The target is ribonuclease P protein component 2 from the archaeon Candidatus Woesearchaeota, a subunit of the enzyme that trims precursor tRNAs. The site spans two helices and neighbouring strands and loops, mixing hydrophobic side chains with charged ones.

The target sequence, possibly one domain of the protein, is: MTHIKPLRPSLRERKRYVVFEVISRSGVRDVKAICKAIRAAFLEFAGRIGRAAASLHVMDKEFNEEKQRGIIRINHCFVDHLRASTTFIRKIGRTKVILKSVGVSGILKKARKRYFT

The binder is a nanobody that starts as: QVQLVESGGGLVQAGGSLRLSCAASGITLSTANVGWYRQAPGKERELVAGILARSGSTYYADSVKGRFTISRDNAKNTVYLQMNSLKPEDTAVYYCAAIPDDYSLDDYWGQGTQVTVSS

Modelled complex:
Amino acid sequence: MTHIKPLRPSLRERKRYVVFEVISRSGVRDVKAICKAIRAAFLEFAGRIGRAAASLHVMDKEFNEEKQRGIIRINHCFVDHLRASTTFIRKIGRTKVILKSVGVSGILKKARKRYFT
Amino acid sequence: QVQLVESGGGLVQAGGSLRLSCAASGITLSTANVGWYRQAPGKERELVAGILARSGSTYYADSVKGRFTISRDNAKNTVYLQMNSLKPEDTAVYYCAAIPDDYSLDDYWGQGTQVTVSS
Repeated sequence: MTHIKPLRPSLRERKRYVVFEVISRSGVRDVKAICKAIRAAFLEFAGRIGRAAASLHVMDKEFNEEKQRGIIRINHCFVDHLRASTTFIRKIGRTKVILKSVGVSGILKKARKRYFT
Repeated sequence: QVQLVESGGGLVQAGGSLRLSCAASGITLSTANVGWYRQAPGKERELVAGILARSGSTYYADSVKGRFTISRDNAKNTVYLQMNSLKPEDTAVYYCAAIPDDYSLDDYWGQGTQVTVSS
């Protein structure tokens, strides 16, 4: 089935900032492990082509240890895919976790202000 | 007490089909996120397919897209994995896991069912 005419670049490049919270009994401080788990889960479901189209970027420098919250930048078309794939992350290292999607914003400054203050 | 029982595994030739079932008691699967996982010898367990609580939205690993279908029968409190066009690479023990959609840290696992695909 032939796709309707390719989307304009602005639609393909629209970004969303997904704020997530790590729920655990002790807190997770290994930000690299959090990022690795998210990337691995997303790659598993999106494949290499989907990963490239999604432009997934887990923003490790934005991780807030106190609130246990971080931000993921992703193409708007893949937000639901990301949320589904992270639902099935159950451990980071030896720590049982749940990754909860807290909110989504099209603007990074709004995501920070709304979900990190 | 929560119990998940997988069934439907077995030996099948490449290109064949199997349907796995995960019947639950003690938990309502329509209110849980349910995943089928598999583990081949010497490899880490990997998520193969998932179905989300309530909405029933489904997700698949790239290696099984177009060949496997996860579905839920709420009346029977059972989740299925229909596996078509099986390949030797699909050989593994398959596990059903239920993750309550209530932010608890507990999840529940079945004992697993062996799937062996001969070439």

Residues are numbered sequentially along each chain, not by an antibody scheme. Every structure and binding outcome here comes from prediction, and none from measurement. Each variant carries one substitution in the binder and is compared with the parent, the best design so far.

## Aspartate at 104

Ser104, in CDR3, only grazes the target's Arg90 and Ile98. Would you keep the Ser104Asp variant or drop it?

Drop it; predicted binding suffers badly, and no reliable bound arrangement emerges. Despite the nearby arginine, a carboxylate may be costly to bury beside Ile98.

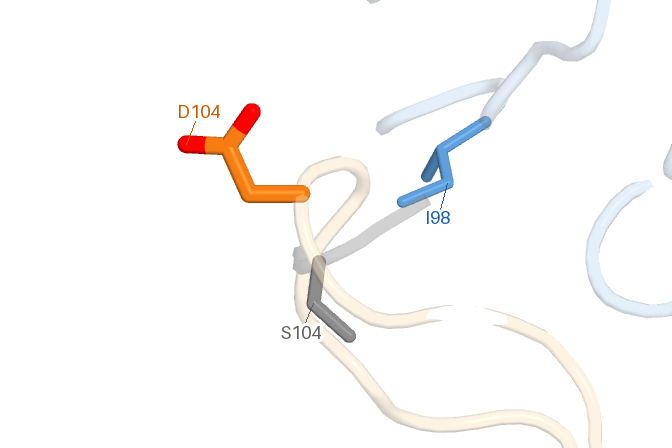
Ser104Asp laid onto the parent's pose near Ile98, with the old side chain gray, the new one orange and target residues blue. The close-ups each come from a single predicted structure, whose polar contacts are dashed; some don't hold up in repeat predictions, and the text doesn't count them.

## Valine at 52

Leu52, in CDR2, rests against the target's helical Ala84, Thr87 and Phe88. If the Leu52Val variant were made, would it lose its grip?

No, its modelled grip stays about the same. The shorter valine reaches only Ala84, so the other two contacts seem dispensable here. With nothing gained, leucine stays.

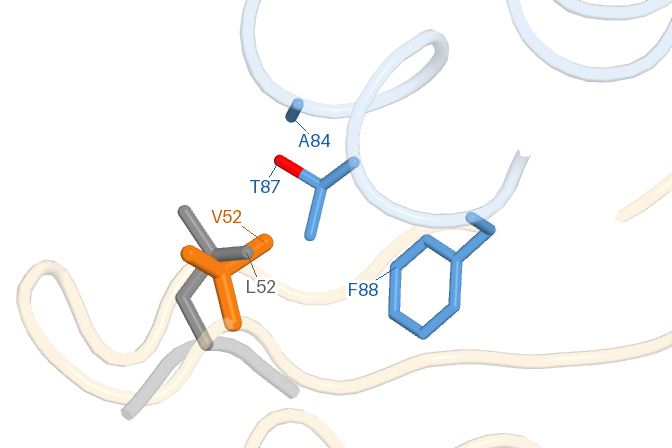
Leu52Val beside the target's Ala84, Thr87 and Phe88.

## Phenylalanine at 99

Ile99, in CDR3, lies against the target's Phe88 and Arg90. Does the Ile99Phe variant bind more tightly than the parent?

Yes, it is predicted to bind more tightly, and it becomes the parent. The partners are unchanged, but a flat aromatic ring probably offers more surface to both the phenyl ring and the long arginine side chain.

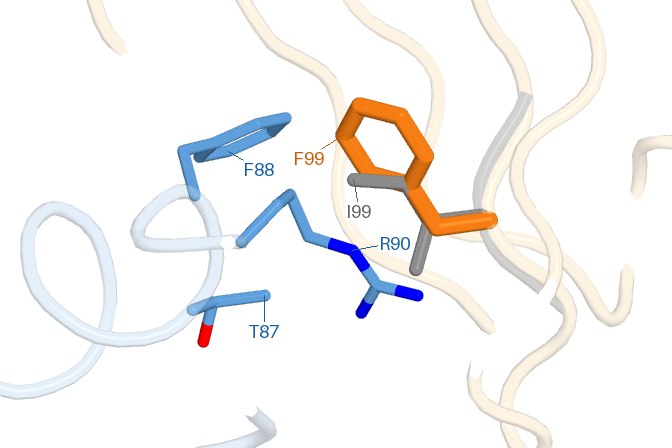
Ile99Phe with the target's Thr87, Phe88 and Arg90.

## Tryptophan at 52

Leu52 still meets the target's Ala84, Thr87 and Phe88. Is Leu52Trp an upgrade for binding?

No, it is a large predicted downgrade. Tryptophan keeps all three partners and adds a hydrogen bond to Thr87, so the contacts don't explain the loss. The indole may be too bulky to sit comfortably against the helix.

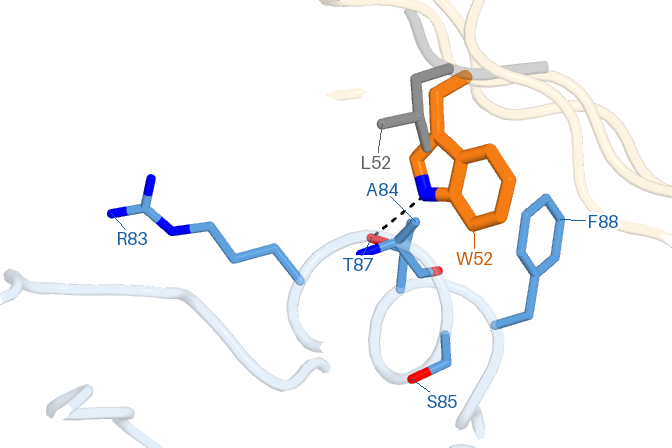
Leu52Trp against the target's Arg83, Ala84, Ser85, Thr87 and Phe88.

## Glutamate at 99

The binder's Phe99 leans on the target's Phe88 and Arg90. Is Phe99Glu one to keep or to drop?

Drop it; computed binding falls sharply, and the nanobody cannot be placed with confidence. Glutamate could in principle pair with Arg90, but hydrophobic cover for Phe88 apparently matters more.

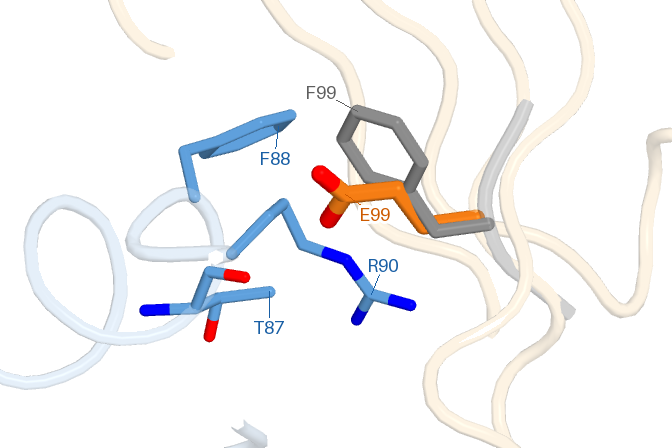
Phe99Glu laid onto the parent's pose, near the target's Thr87, Phe88 and Arg90.

## Histidine at 52

Would Leu52His, replacing the leucine that touches the target's Ala84, Thr87 and Phe88, loosen the grip?

Yes, the predicted grip loosens greatly. Histidine retains only Thr87. Since valine also gave up contacts and was tolerated, the likelier trouble is a rigid, polar ring where an aliphatic group fits.

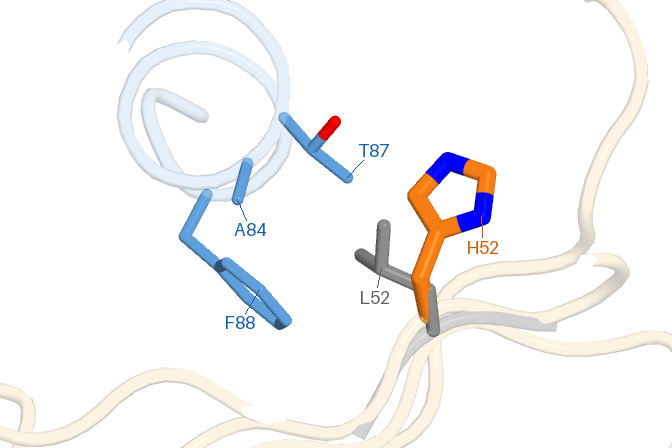
Leu52His alongside the target's Ala84, Thr87 and Phe88.

## Tyrosine at 99

Phe99Tyr adds a hydroxyl to the ring facing the target's Phe88 and Arg90. Does this variant bind more tightly than the parent?

No, it is expected to bind about as tightly. Tyrosine keeps both contacts, which suggests that the ring does the work and the hydroxyl adds little. Phenylalanine stays.

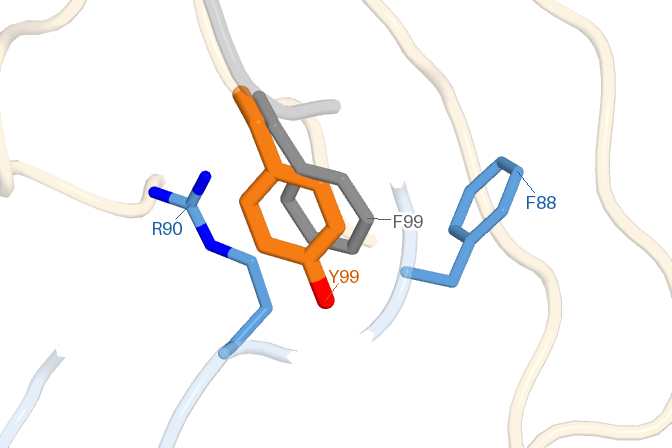
Phe99Tyr next to the target's Phe88 and Arg90.

## Histidine at 33

Asn33, in CDR1, touches the target's Thr87 and Phe88. Is Asn33His an upgrade over the parent?

Yes, it is a predicted upgrade, and it is carried forward with Phe99. Histidine meets the same two residues. Its ring plausibly fits against Phe88 better than a small amide does, while remaining polar enough to suit Thr87.

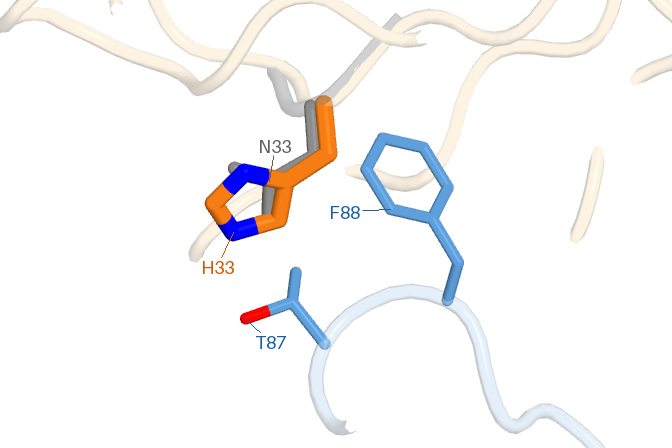
Asn33His by the target's Thr87 and Phe88.

## Glutamate at 50

Gly50, in CDR2, makes only glancing contact with the target's Phe45 and Phe88. Would you keep Gly50Glu or drop it?

Drop it; modelled binding suffers severely, leaving no trustworthy complex. Glycine probably leaves room for the two target rings, whereas glutamate would push both bulk and charge into a hydrophobic space.

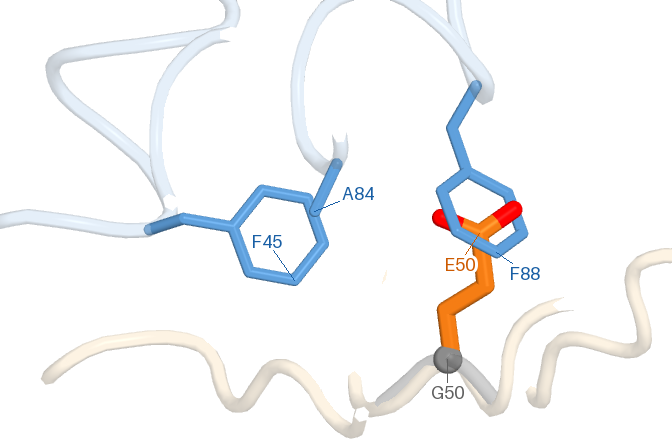
Gly50Glu laid onto the parent's pose, with the target's Phe45, Ala84 and Phe88.

## Phenylalanine at 52

Leu52Phe sets a nonpolar ring where leucine contacts the target's Ala84, Thr87 and Phe88. Would the variant lose its grip?

Yes, its computed grip is far looser. The ring keeps those partners, but the nanobody moves. It gains backbone hydrogen bonds to the target's Glu44, Arg90 and Lys96, while binder Ala61, Lys65 and Tyr103 lose their holds on target Glu44, Phe45 and Lys100, respectively. With three different rings faring badly, shape looks like the limit at 52.

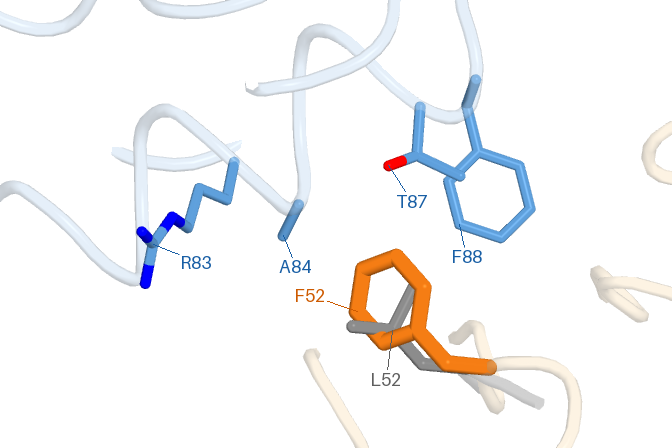
Leu52Phe facing the target's Arg83, Ala84, Thr87 and Phe88.

## Leucine at 104

Ser104 just brushes the target's Arg90 and Ile98. Does the Ser104Leu variant bind more tightly than the parent?

No, less tightly, by prediction. Leucine finds no lasting partner, and nearby contacts rearrange: binder Tyr103 leaves the target's Lys100 for Ser24 and Arg25, and binder Leu105 loses Ser24. A small serine may help CDR3 keep its shape, which could also account for the aspartate result.

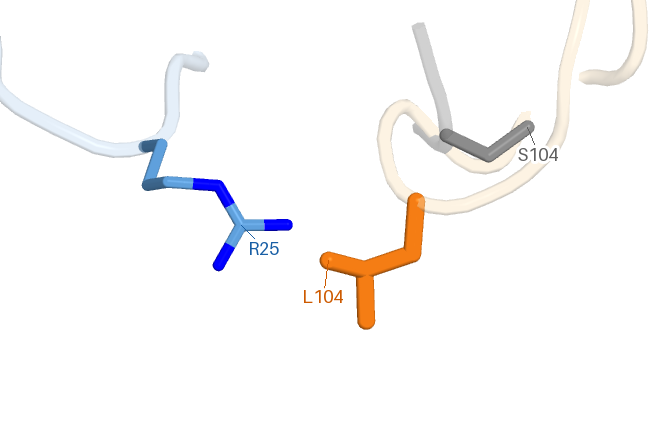
Ser104Leu, with the old binder laid onto the new pose, near the target's Arg25.

## Arginine at 105

Leu105, in CDR3, nestles among the target's Ser24, Lys96, Val97 and Ile98. Is Leu105Arg an upgrade?

No, it is a predicted downgrade. Arginine gives up that packing and makes only a backbone hydrogen bond to Lys96, while binder Tyr103 again leaves the target's Lys100. A positive charge probably suits this hydrophobic, lysine-bordered patch poorly.

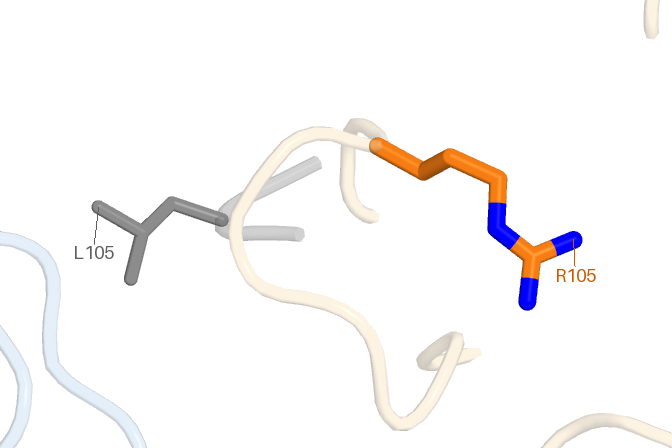
Leu105Arg, with the old binder laid onto the new pose and no target residue close enough to draw.

## Leucine at 59

Tyr59, in CDR2, touches the target's Phe45, His81 and Ala84 and hydrogen-bonds to the backbone of Asp80. Would you keep Tyr59Leu or drop it?

Keep it; predicted binding improves, and it joins His33 and Phe99 in the parent. Leucine gives up His81 and the hydrogen bond, retains Phe45 and Ala84, and adds Ser85 and Phe88. A compact hydrophobic group bridging both phenylalanines seems worth more than the polar link.

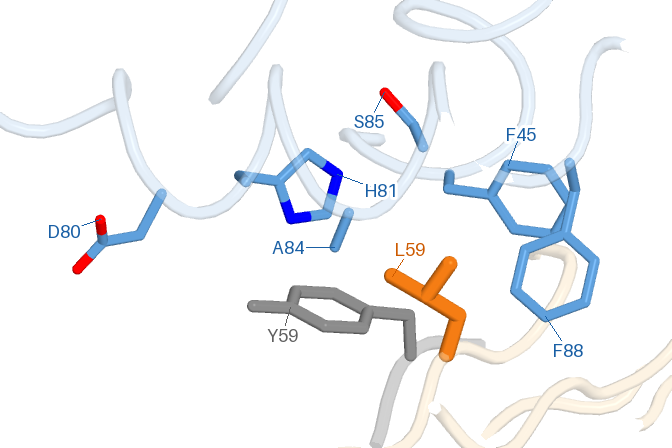
Tyr59Leu among the target's Phe45, Asp80, His81, Ala84, Ser85 and Phe88.

## Leucine at 104, alongside Leu59

In the new parent, Ser104 still only skims the target's Arg90 and Ile98. Would Ser104Leu cost this design any grip?

Yes, its modelled grip loosens. Leucine again makes no consistent contact. Despite new backbone hydrogen bonds nearby, binder Tyr103 loses the target's Lys100, and binder Leu105 loses Ser24 and Lys96. The repeat supports the idea that extra bulk here unsettles the loop.

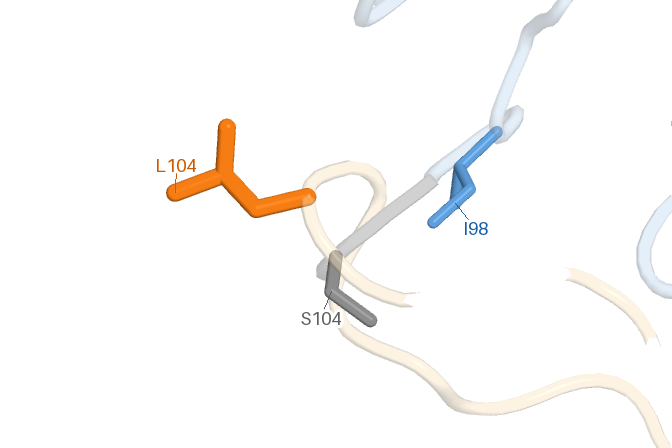
Ser104Leu near the target's Ile98.

## Tryptophan at 105

Leu105 sits against the target's Ser24, Lys96, Val97 and Ile98. Does the Leu105Trp variant bind more tightly than the parent?

No, it is computed to bind less tightly. Tryptophan keeps all those partners and also reaches Ile23 and Arg25, so the contacts alone don't account for the decline. Its double ring may be awkward to accommodate.

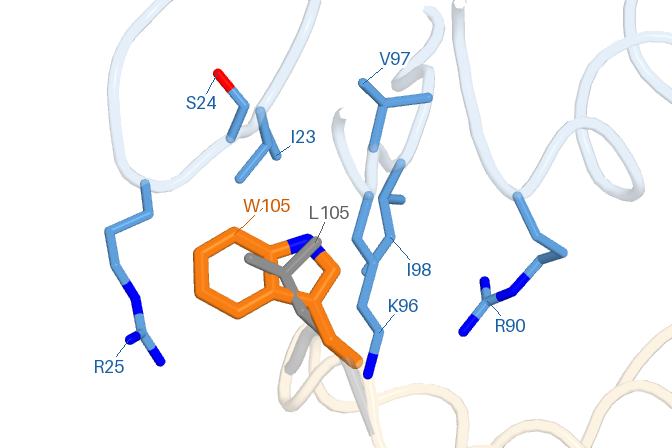
Leu105Trp with the target's Ile23, Ser24, Arg25, Arg90, Lys96, Val97 and Ile98.

## Phenylalanine at 105

Is Leu105Phe, at that same patch of target Ser24, Lys96, Val97 and Ile98, an upgrade?

No, it is predicted to be a sideways move, so leucine stays. Phenylalanine touches the same residues as tryptophan did, without the penalty. The patch appears to accept a moderately sized hydrophobic group but not to reward extra reach.

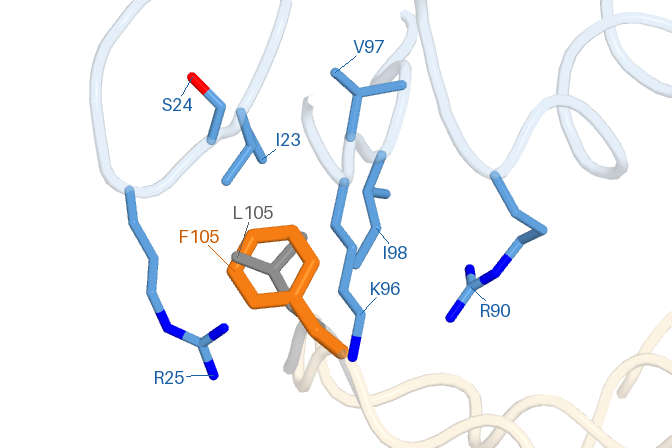
Leu105Phe amid the target's Ile23, Ser24, Arg25, Arg90, Lys96, Val97 and Ile98.

## Tryptophan at 59

The binder's Leu59 contacts the target's Phe45, Ala84, Ser85 and Phe88. Would you keep Leu59Trp or drop it?

Drop it; expected binding suffers. Tryptophan holds Phe45 and Ser85 and picks up Glu44, but loses Ala84 and Phe88, and binder Leu47 parts from Phe45. Like tyrosine, it seems too large to settle where leucine does.

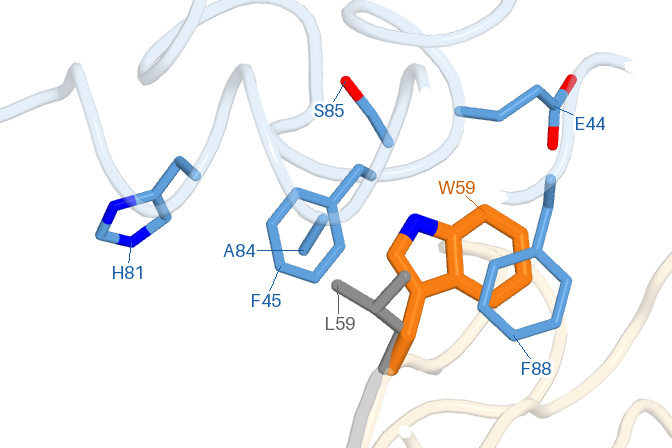
Leu59Trp by the target's Glu44, Phe45, His81, Ala84, Ser85 and Phe88.

## Tyrosine at 99, alongside His33 and Leu59

Phe99 continues to press against the target's Phe88 and Arg90. Would Phe99Tyr weaken the current parent's grip?

No, the predicted grip is about the same. Both contacts persist, and binder Leu105 also reaches the target's Arg25 without evident benefit. The hydroxyl again looks neutral, and phenylalanine stays.

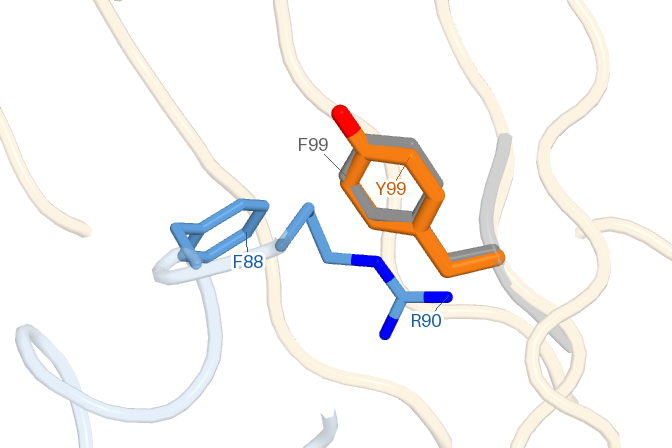
Phe99Tyr beside the target's Phe88 and Arg90.

## What the target wants

The best design overall is Asn33His/Tyr59Leu/Ile99Phe, with a confidently modelled interface and predicted binding far better than at the start.

Its sequence is: QVQLVESGGGLVQAGGSLRLSCAASGITLSTAHVGWYRQAPGKERELVAGILARSGSTLYADSVKGRFTISRDNAKNTVYLQMNSLKPEDTAVYYCAAFPDDYSLDDYWGQGTQVTVSS

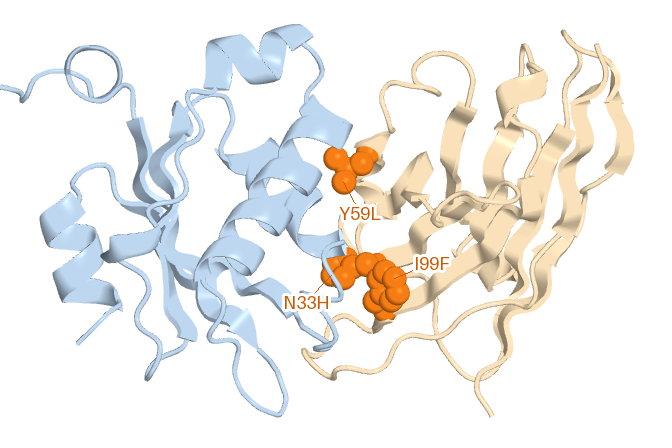
The final complex, with the target pale blue, the binder pale orange and side chains that differ from the start as orange spheres.

The predictions favor close, well-sized packing around the target's Phe88 and Phe45. On the binder, that means histidine at 33, leucine at 59, phenylalanine or tyrosine at 99, and leucine or valine at 52. Framework Leu47 also touches both target rings.

At the target's strand patch around Ile98, they favor leucine or phenylalanine at binder position 105, next to Tyr103. The binder's Asp62 and Asp107 form salt bridges with the target's Arg51 and Arg90, though these aspartates, like Leu47 and Tyr103, were never varied.

The predictions favor leaving binder Gly50 and Ser104 small, and avoiding rings at 52, tryptophan at 59 or 105, acids at 50, 99 or 104, and arginine at 105. Throughout, a side chain that fits appears to count for more than one that merely touches more residues.